# Mutating an antibody Fv against a glycogen debranching N-terminal domain protein

The target is a glycogen debranching N-terminal domain-containing protein from Hyphomicrobiales.

Target sequence, possibly one domain of the protein: MSFKVPVGPAQIVIHGGQTILMSKLTGQIDYPSDKGLYFRDTRLLSAWAVYANGEPWDLLNGGAVSYDVARIFLINRAFATEDGAVPAQTLGLVLGRVIDGGMHEDLDITNYGLKPVRFNLEIALRCDFADIFEVEADHIVRRGHIGAR

Starting Fv, numbered sequentially along each chain: VH: DVQLQESGPSLVKPSQTLSLTCSVTGDSVTRYLWSWIRKFPGNRLEYMGFVSSSGKIYYNPSLKSRISITRDTSKNQYYLDLNSVTTEDTATYYCANYTFQYWGQGTLVTVSA VL: DIVLTQSPATLSVTPGNSVSLSCRASQSIYEALHWYQQKSHESPRLLIKYATERLSGIPSRFSGSGSGTDFTLSINSVETEDFGMYFCQQLYQNPFTFGGGTKLEIK

The two are predicted to dock like this:
């Protein structure tokens, strides 16, 4: 019998200076949650999600490469296009994230299939500038957006 | 959630234009693609065409000279025009979203003198 | 055009028995196949997307299998509300054609 020690929360954390980015292992940031892009005690980015024609991406692998750099490897689910469905596992998406005075993110797409693909890469994001105590209470002050428990 | 509703006349005379409207709530007709499908007597389904987010239009080649699909983003509607109809165009007409999960209720259009 | 051939055209079954419906494509469409149920005076209801993915709210007695050219919709322990027409649709290339349908009726 082998024992598996649980690893801490399933998330990716990178930081630099007074900037911290916390996301799910998929690189996504669901709202509402305590994840996001923080500067000092203020959350700047409270939601971040990527889609291919409305379908989410699946995680292959990913995590922090260093304290300030993350790489996340995603692969597509089957999704519809005007030229027909793109089968699952045809496209790769690599998120490269770097904290350096702010956050830089590169999105690299690779088509492993045999035919050209046209689709919308969609990013949904939300900025609400809540401070960290408001986020931990799962409650946003009404200056920008209201979260209710 | 997404809802689609077809509207238009239920009776059209031969040689006239069949014109239908699909009204969409819960999503924008500017996203992805929006389809028209028809079902003939005898349970045969035919994919007619779509309008997409890029503004690209697709028509089934079997209908290409007679079919027009357009949209009005301010009303969140898209439209089907089928010209020069015959009794063979009698069918139930459906609109459907890009995932084909949401369909309208269907509208029976009869082509008869 | 990609032709989808559904068989049998009519399938008579006693409630409680299990059935399998076939859809065959004239060329490979990978997993780009949807299965629908349509009852009288209703719009098509999407059951299975992309050959195997059952939609939320669809009873677990429905399942899809296959890829490439040969696809199967299985209904385990048919219930009386399952009678009606079943269609497949390919989404691999335009036009997104439908099969001719299988009528599931009470024996």
């Amino acid at each position: 019998m082998s024992f598996k020690v649980p690893v801490g929360p399933a998330q990716i954390v990178i930081h630099g200076g007074q900037t911290i980015l916390m996301s799910k292992l998929t690189g996504q940031i669901d709202y509402p949650s305590d994840k996001g892009l923080y500067f000092r005690d203020t959350r700047l980015l409270s939601a971040w999600a990527v889609y291919a024609n409305g379908e989410p991406w699946d995680l292959l692998n990913g995590g922090a490469v260093s304290y300030d750099v993350a790489r996340i490897f995603l692969i597509n689910r089957a999704f519809a296009t005007e030229d027909g469905a793109v089968p699952a596992q045809t496209l790769g998406l690599v998120l490269g994230r770097v904290i350096d005075g702010g956050m830089h993110e590169d999105l690299d797409i690779t088509n492993y299939g045999l035919k050209p693909v046209r689709f919308n890469l969609e990013i949904a994001l939300r900025c609400d500038f809540a401070d960290i105590f408001e986020v931990e209470a799962d409650h946003i002050v009404r200056r920008g957006h209201i979260g209710a428990r | 959630d997404v809802q689609l509703q077809e509207s238009g006349p239920s009776l059209v005379k031969p040689s006239q234009t069949l014109s239908l409207t699909c009204s969409v709530t819960g999503d924008s007709v500017t996203r992805y693609l929006w389809s028209w499908i028809r079902k003939f007597p005898g349970n045969r389904l035919e994919y007619m065409g779509f309008v997409s987010s890029s503004g690209k239009i697709y028509y089934n080649p079997s209908l290409k000279s007679r079919i027009s699909i357009t949209r009005d983003t301010s009303k969140n509607q898209y439209y089907l025009d089928l010209n020069s109809v015959t009794t063979e165009d009698t069918a139930t007409y459906y609109c459907a979203n890009y995932t084909f999960q949401y369909w309208g209720q269907g509208t029976l259009v009869t082509v008869s003198a | 055009d990609i032709v989808l051939t559904q068989s049998p055209a009519t399938l008579s079954v006693t409630p409680g028995n299990s059935v399998s419906l076939s859809c065959r494509a004239s060329q490979s469409i990978y997993e780009a196949l949807h299965w629908y149920q349509q009852k009288s005076h209703e719009s098509p209801r999407l059951l299975i997307k992309y050959a195997t993915e059952r939609l939320s709210g669809i009873p677990s007695r429905f399942s899809g299998s296959g890829s490439g050219t040969d696809f199967t919709l299985s209904i385990n322990s048919v219930e009386t509300e399952d009678f009606g027409m079943y269609f497949c649709q390919q989404l691999y290339q335009n036009p997104f054609t439908f099969g001719g349908g299988t009528k599931l009726e009470i024996k």

All structures and binding outcomes described here are computed predictions, not measurements.

## 1. Light Tyr92 to His

Mutating light Tyr92 to His, in CDR-L3, raises predicted affinity. The tyrosine rests against target Lys115, whereas the smaller histidine only grazes target Asp83, Gly84 and Ala85. Such faint contacts do not explain the gain well, though a compact ring may fit better here. This variant becomes the current lead.

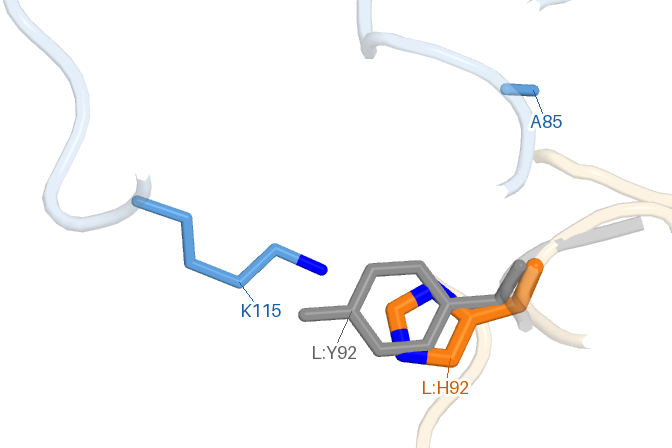
Light Tyr92 to His, with the old side chain in gray, the new one in orange, and target Ala85 and Lys115 in blue. Each close-up shows one of several predicted models, with close polar atoms joined by dashes; the text counts only contacts that most of the models share.

## 2. Heavy Thr99 to Asn

With heavy Thr99 changed to Asn in CDR-H3, predicted affinity rises. Neither residue holds a contact with the target, but the neighboring heavy Tyr98 now lies against target Asn53 and hydrogen-bonds to its backbone. Heavy Tyr32 also reaches target Asn120. The asparagine probably helps indirectly, by shaping the loop, and it is carried forward.

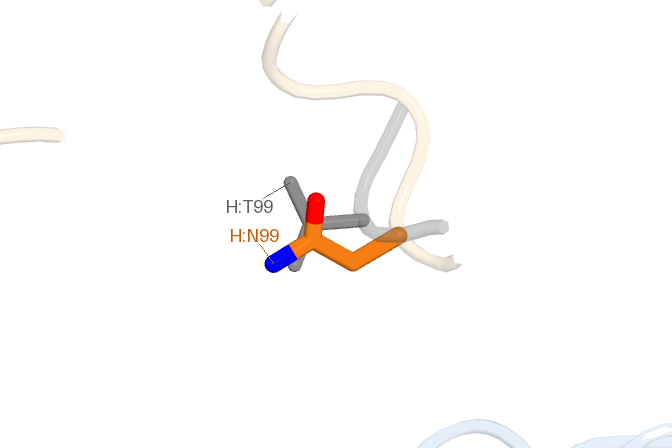
Heavy Thr99 to Asn, with no target residue near enough to be drawn.

## 3. Heavy Arg31 to Trp and light Glu31 to Leu

Heavy Arg31 to Trp in CDR-H1, paired with light Glu31 to Leu in CDR-L1, makes predicted affinity fall sharply. The arginine's salt bridge to target Glu122 disappears. So do the glutamate's contacts with target Ala78 and Pro87 and its hydrogen bond to the backbone of target Ala88. Neither hydrophobic replacement settles against the target. Either loss could be responsible, and both mutations are dropped.

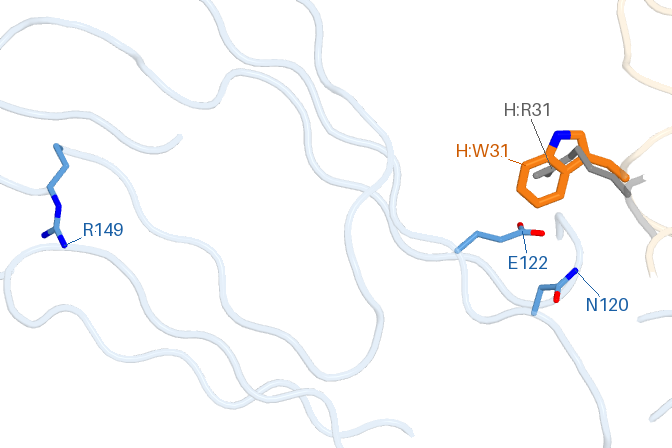
Heavy Arg31 to Trp, shown with target Asn120, Glu122 and Arg149.

## 4. Heavy Tyr98 to Ser

When heavy Tyr98 becomes Ser, predicted affinity falls. The tyrosine extends from CDR-H3 to touch target Asn53 and bond to its backbone. Serine also has a hydroxyl, but it appears too short to bridge the gap and makes no lasting contact. The current lead keeps Tyr98.

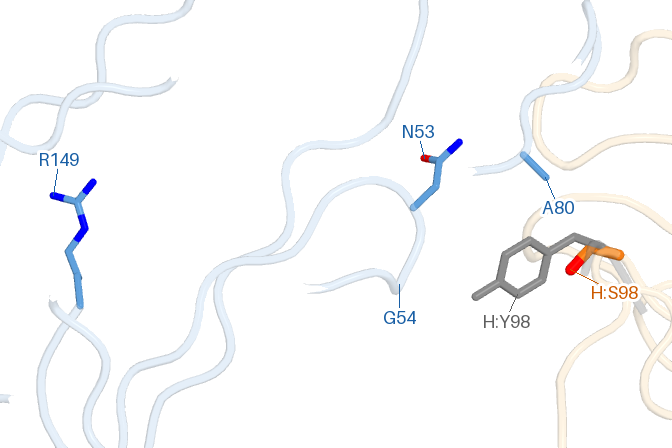
Heavy Tyr98 to Ser, shown with target Asn53, Gly54, Ala80 and Arg149.

## 5. Light Glu31 to Asp and light Tyr50 to Phe

This variant combines light Glu31 to Asp with light Tyr50 to Phe in CDR-L2, and predicted affinity rises. The shorter aspartate lets go of target Ala78 but still touches target Pro87 and bonds to the Ala88 backbone. Phenylalanine gives up the tyrosine's hydrogen bond to the target Ala80 backbone and lies across Ala78, Phe79 and Ala80. That largely nonpolar patch may suit a plain ring, although the two contributions cannot be separated. Both mutations enter the current lead.

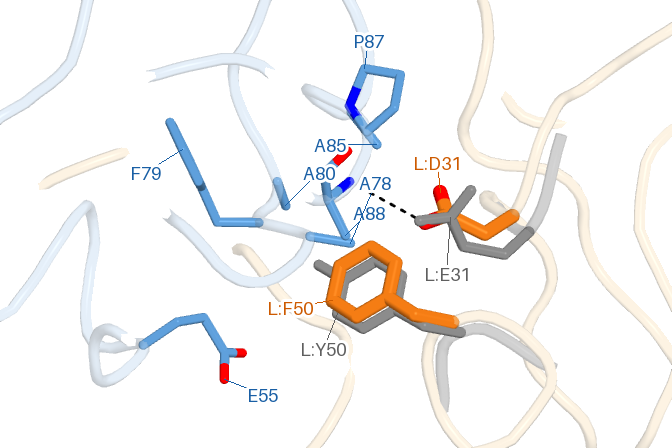
Light Tyr50 to Phe and light Glu31 to Asp, shown with target Ala78, Phe79, Ala80, Pro87 and Ala88.

## 6. Heavy Arg31 to Phe and light Phe50 to Ile

Changing heavy Arg31 to Phe and light Phe50 to Ile brings a steep fall in predicted affinity. The variant cannot be placed reliably on the target, so its contacts are unknown. In the current lead, the arginine only brushes target Glu122, while the phenylalanine covers target Ala78 to Ala80. A branched isoleucine may be a poor substitute for that flat ring, but the heavy mutation could also contribute. Neither is kept.

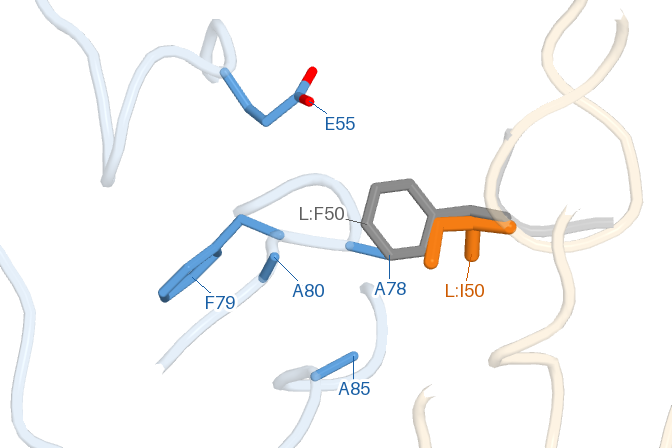
Light Phe50 to Ile, with the variant overlaid on the earlier design's pose beside target Ala78, Phe79 and Ala80.

## 7. Light Asp31 to Met and light Phe96 to His

Light Asp31 to Met, together with light Phe96 to His in CDR-L3, lowers predicted affinity greatly. No dependable binding arrangement emerges. Methionine lacks the carboxylate suited to bonding with the target Ala88 backbone, and histidine puts a smaller, polar ring where phenylalanine covers target Gly84. Both are plausible costs, and the current lead stands.

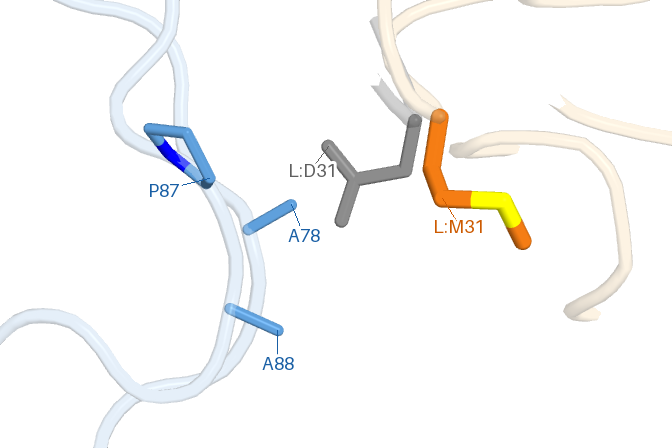
Light Asp31 to Met, shown with target Ala78, Pro87 and Ala88.

## 8. Heavy Thr30 to Ser

Replacing heavy Thr30 with Ser in CDR-H1 leaves predicted affinity about the same. Neither side chain engages the target, so removing a methyl group seems to matter little, even though heavy Leu33 now rests against target Glu82. The mutation is not adopted from this variant.

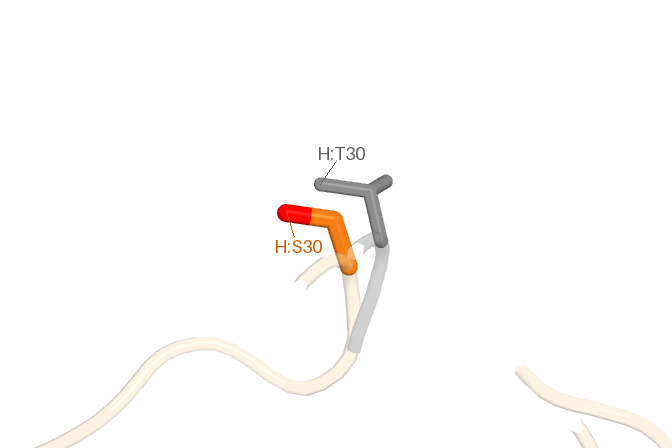
Heavy Thr30 to Ser, with no target residue close enough to appear.

## 9. Heavy Ser52 to Thr and light Tyr30 to Asn

With heavy Ser52 to Thr in CDR-H2 and light Tyr30 to Asn in CDR-L1, predicted affinity falls a long way. Threonine still touches target Glu82 but loses the serine's hydrogen bond to it, and heavy Lys56 loses both its contact with Glu82 and its salt bridge to target Asp83. Meanwhile, asparagine fails to replace the tyrosine ring against target Pro87, and light Asp31 also slips off that proline. Separate parts of the interface loosen together, so the blame cannot be divided. Both mutations are discarded.

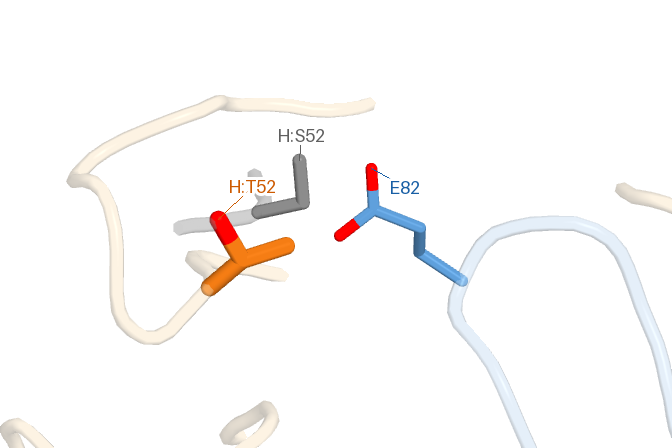
Heavy Ser52 to Thr, shown with target Glu82.

## 10. Heavy Arg31 to Ser and light Phe50 to Tyr

Here heavy Arg31 becomes Ser and light Phe50 returns to Tyr, and predicted affinity falls. Serine loses the arginine's faint touch on target Glu122. Tyrosine restores the hydrogen bond to the target Ala80 backbone, and its packing shifts from Ala80 to Ala85. A buried hydroxyl must shed its water, so the new bond need not be a net gain. The current lead is unchanged.

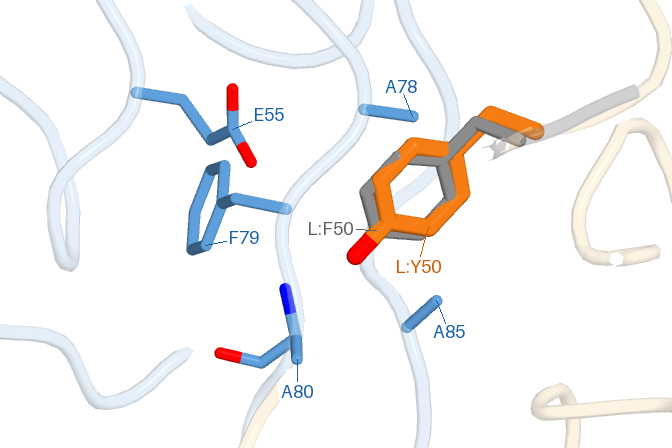
Light Phe50 to Tyr, shown with target Ala78, Phe79, Ala80 and Ala85.

## 11. Light Tyr30 to Ile and light Asp31 to Met

Mutating light Tyr30 to Ile and light Asp31 to Met reduces predicted affinity. Both new side chains still lie against target Pro87, but the hydrogen bond to the target Ala88 backbone is gone. Nonpolar contact alone seems insufficient at this loop, though losing the aromatic ring may also count. Neither mutation goes forward.

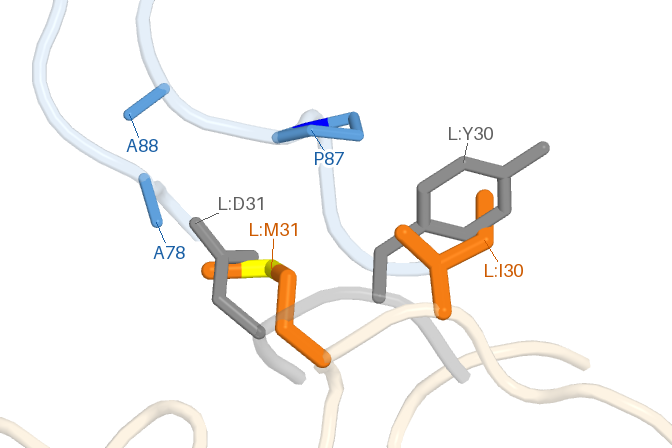
Light Asp31 to Met and light Tyr30 to Ile, shown with target Ala78, Pro87 and Ala88.

## 12. Heavy Thr30 to Ser and heavy Leu33 to Phe

When heavy Thr30 to Ser is joined by heavy Leu33 to Phe, both in CDR-H1, predicted affinity rises. Position 30 still stays clear of the target. Leucine only skims target Thr81 and Glu82, whereas the larger phenylalanine sits firmly against both, and heavy Tyr98 gains a contact with target Ala80. Since Ser30 alone makes little difference in variant 8, the ring probably supplies the gain by filling spare room. Both mutations join the current lead.

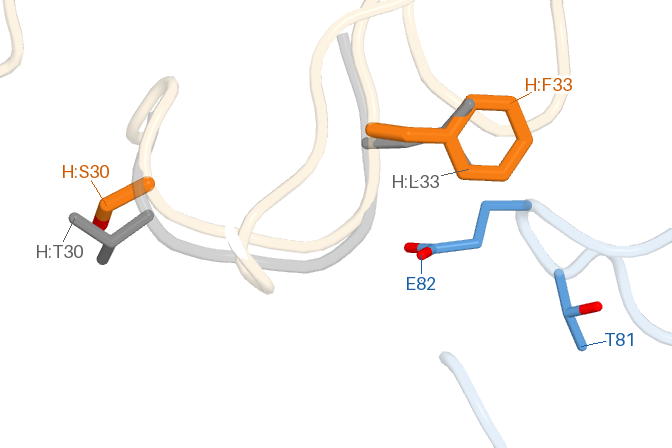
Heavy Leu33 to Phe and heavy Thr30 to Ser, shown with target Thr81 and Glu82.

## 13. Heavy Arg31 to Ser and heavy Ser54 to Thr

Heavy Arg31 to Ser, combined with heavy Ser54 to Thr in CDR-H2, leaves predicted affinity essentially level. The arginine's salt bridge to target Glu122, present in the current lead, is lost, as is the slight contact of Ser54 with target Glu82. Heavy Ser52 stops bonding to Glu82, but heavy Lys56 forms a salt bridge with it, which may compensate. Arg31 thus looks dispensable, hinting that light Tyr50 is the larger cost in variant 10. The pair is not kept.

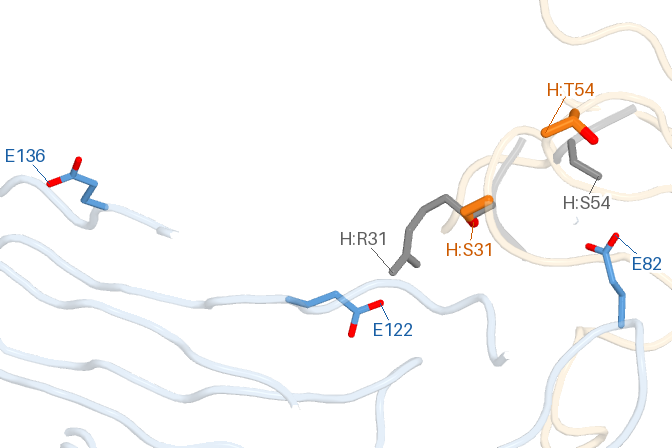
Heavy Arg31 to Ser and heavy Ser54 to Thr, shown with target Glu82, Glu122 and Glu136.

## 14. Light Phe50 to Tyr and light Phe96 to Tyr

Changing both light Phe50 and light Phe96 to Tyr makes predicted affinity fall. Tyr50 trades packing against target Ala80 for a bond to its backbone. Tyr96 stays over target Gly84 and adds hydrogen bonds to the backbone of target Thr81, Glu82 and Gly84. The added bonds may not repay the cost of burying hydroxyls. The result agrees with variants 5 and 10 in favoring Phe at light 50, though none tests it alone. Both phenylalanines stay.

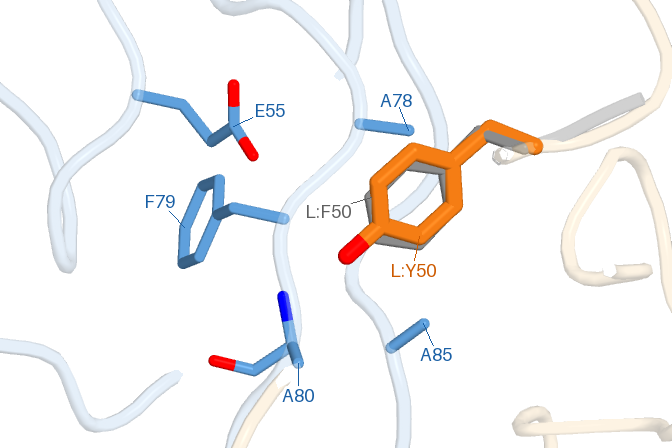
Light Phe50 to Tyr, shown with target Glu55, Ala78, Phe79, Ala80 and Ala85.

## 15. Heavy Tyr32 to Ser and light Phe96 to Leu

With heavy Tyr32 to Ser in CDR-H1 and light Phe96 to Leu, predicted affinity falls heavily. The modelled complex is too uncertain to show new contacts. In the current lead, Tyr32 lies against target Asn53 and hydrogen-bonds to target Glu122 and the Gly54 backbone, a span that serine is unlikely to cover. Leucine also removes the flat ring over target Gly84. Either change could be decisive, and both are rejected.

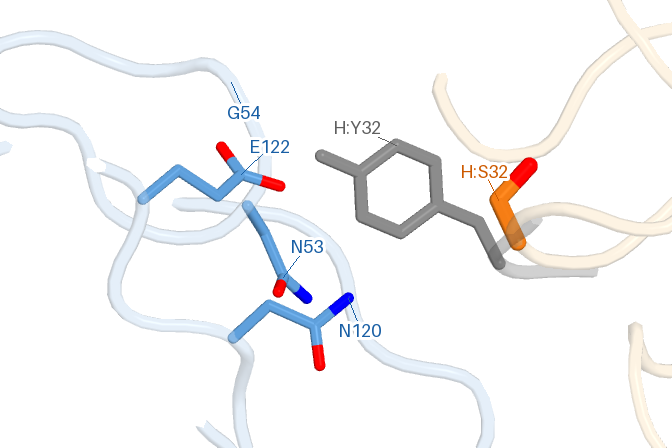
Heavy Tyr32 to Ser, with the variant overlaid on the earlier design's pose beside target Asn53, Gly54, Asn120 and Glu122.

## 16. Light Leu91 to Tyr and light His92 to Tyr

Light Leu91 to Tyr and light His92 to Tyr, adjacent in CDR-L3, produce a large fall in predicted affinity. Position 91 keeps its backbone-to-backbone hydrogen bond with target Ala85 and adds contact with target Ala80. Tyr92 grazes target Asp83 to Ala85, as histidine does, and also Lys115. These contacts do not account for the fall. The bulky rings may crowd the loop, and the variant also undoes the gain from variant 1. It is set aside.

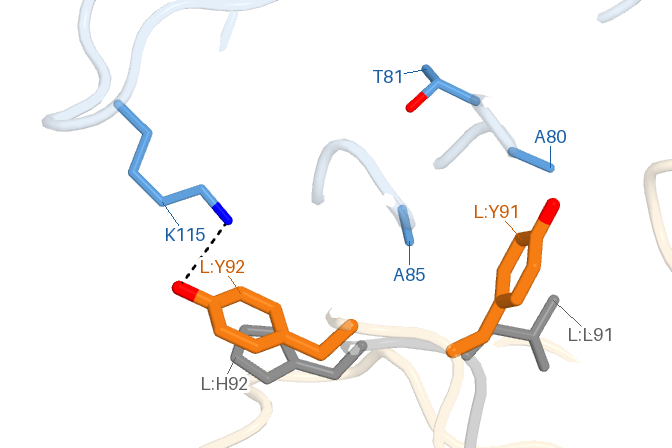
Light Leu91 to Tyr and light His92 to Tyr, shown with target Ala80, Thr81, Ala85 and Lys115.

## 17. Heavy Ser54 to Arg

Swapping heavy Ser54 for Arg leaves predicted affinity roughly unchanged. Serine only brushes target Glu82, while arginine reaches target Arg118, gaining contact but bringing like charges together. These effects may cancel. Heavy Tyr98 also loses its contact with target Ala80. The current lead keeps Ser54.

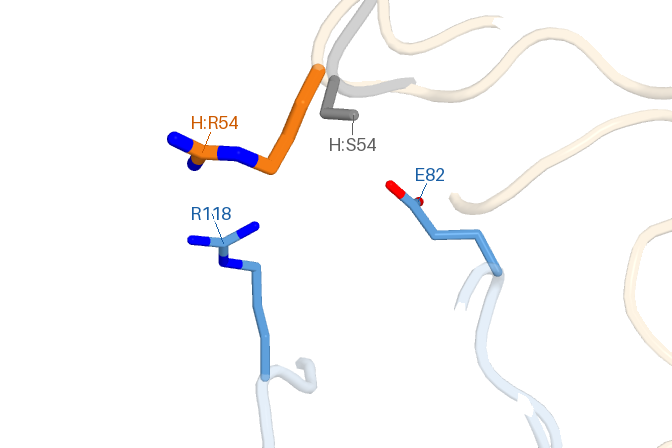
Heavy Ser54 to Arg, shown with target Glu82 and Arg118.

## The best design and what the target favors

Variant 12 is the best overall, with predicted affinity far above the start and a confidently modelled interface. It carries heavy Ser30, Phe33 and Asn99, and light Asp31, Phe50 and His92.

Final sequence: VH: DVQLQESGPSLVKPSQTLSLTCSVTGDSVSRYFWSWIRKFPGNRLEYMGFVSSSGKIYYNPSLKSRISITRDTSKNQYYLDLNSVTTEDTATYYCANYNFQYWGQGTLVTVSA VL: DIVLTQSPATLSVTPGNSVSLSCRASQSIYDALHWYQQKSHESPRLLIKFATERLSGIPSRFSGSGSGTDFTLSINSVETEDFGMYFCQQLHQNPFTFGGGTKLEIK

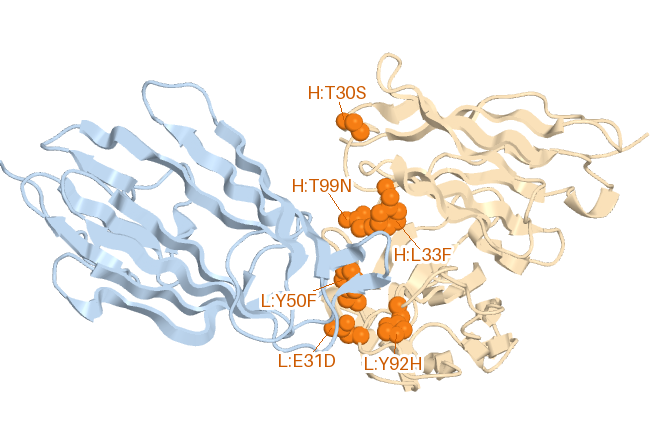
The whole final complex, with the target in pale blue, the binder in pale orange, and side chains that differ from the start as orange spheres.

The predictions favor aromatic rings along the target's strands and turn from Ala78 to Ala88. Light Phe50 covers target Ala78 to Ala80, heavy Phe33 and Phe50 meet target Glu82, light Phe96 covers target Gly84, and light Tyr30 rests on target Pro87. Polar groups complete the fit: heavy Ser52 and Lys56 face the acidic target Glu82 and Asp83, light Asp31 bonds to the target Ala88 backbone, and light Leu91 and Asn94 bond to the backbone of target Ala85 and Glu82.

Around target Asn53, Gly54 and Glu122, the predictions favor the reach and hydrogen bonding of heavy Tyr32 and Tyr98, with heavy Asn99 probably supporting them. Heavy positions 30 and 54 tolerate the changes tried, and heavy 31 can accept serine.

The predictions disfavor shortening heavy Tyr98. On the evidence of paired mutations, they also argue against shrinking the other contact rings, making light 31 hydrophobic, placing large aromatics at heavy 31 or light 91 and 92, and adding hydroxyls at light 50 and 96 merely to gain hydrogen bonds.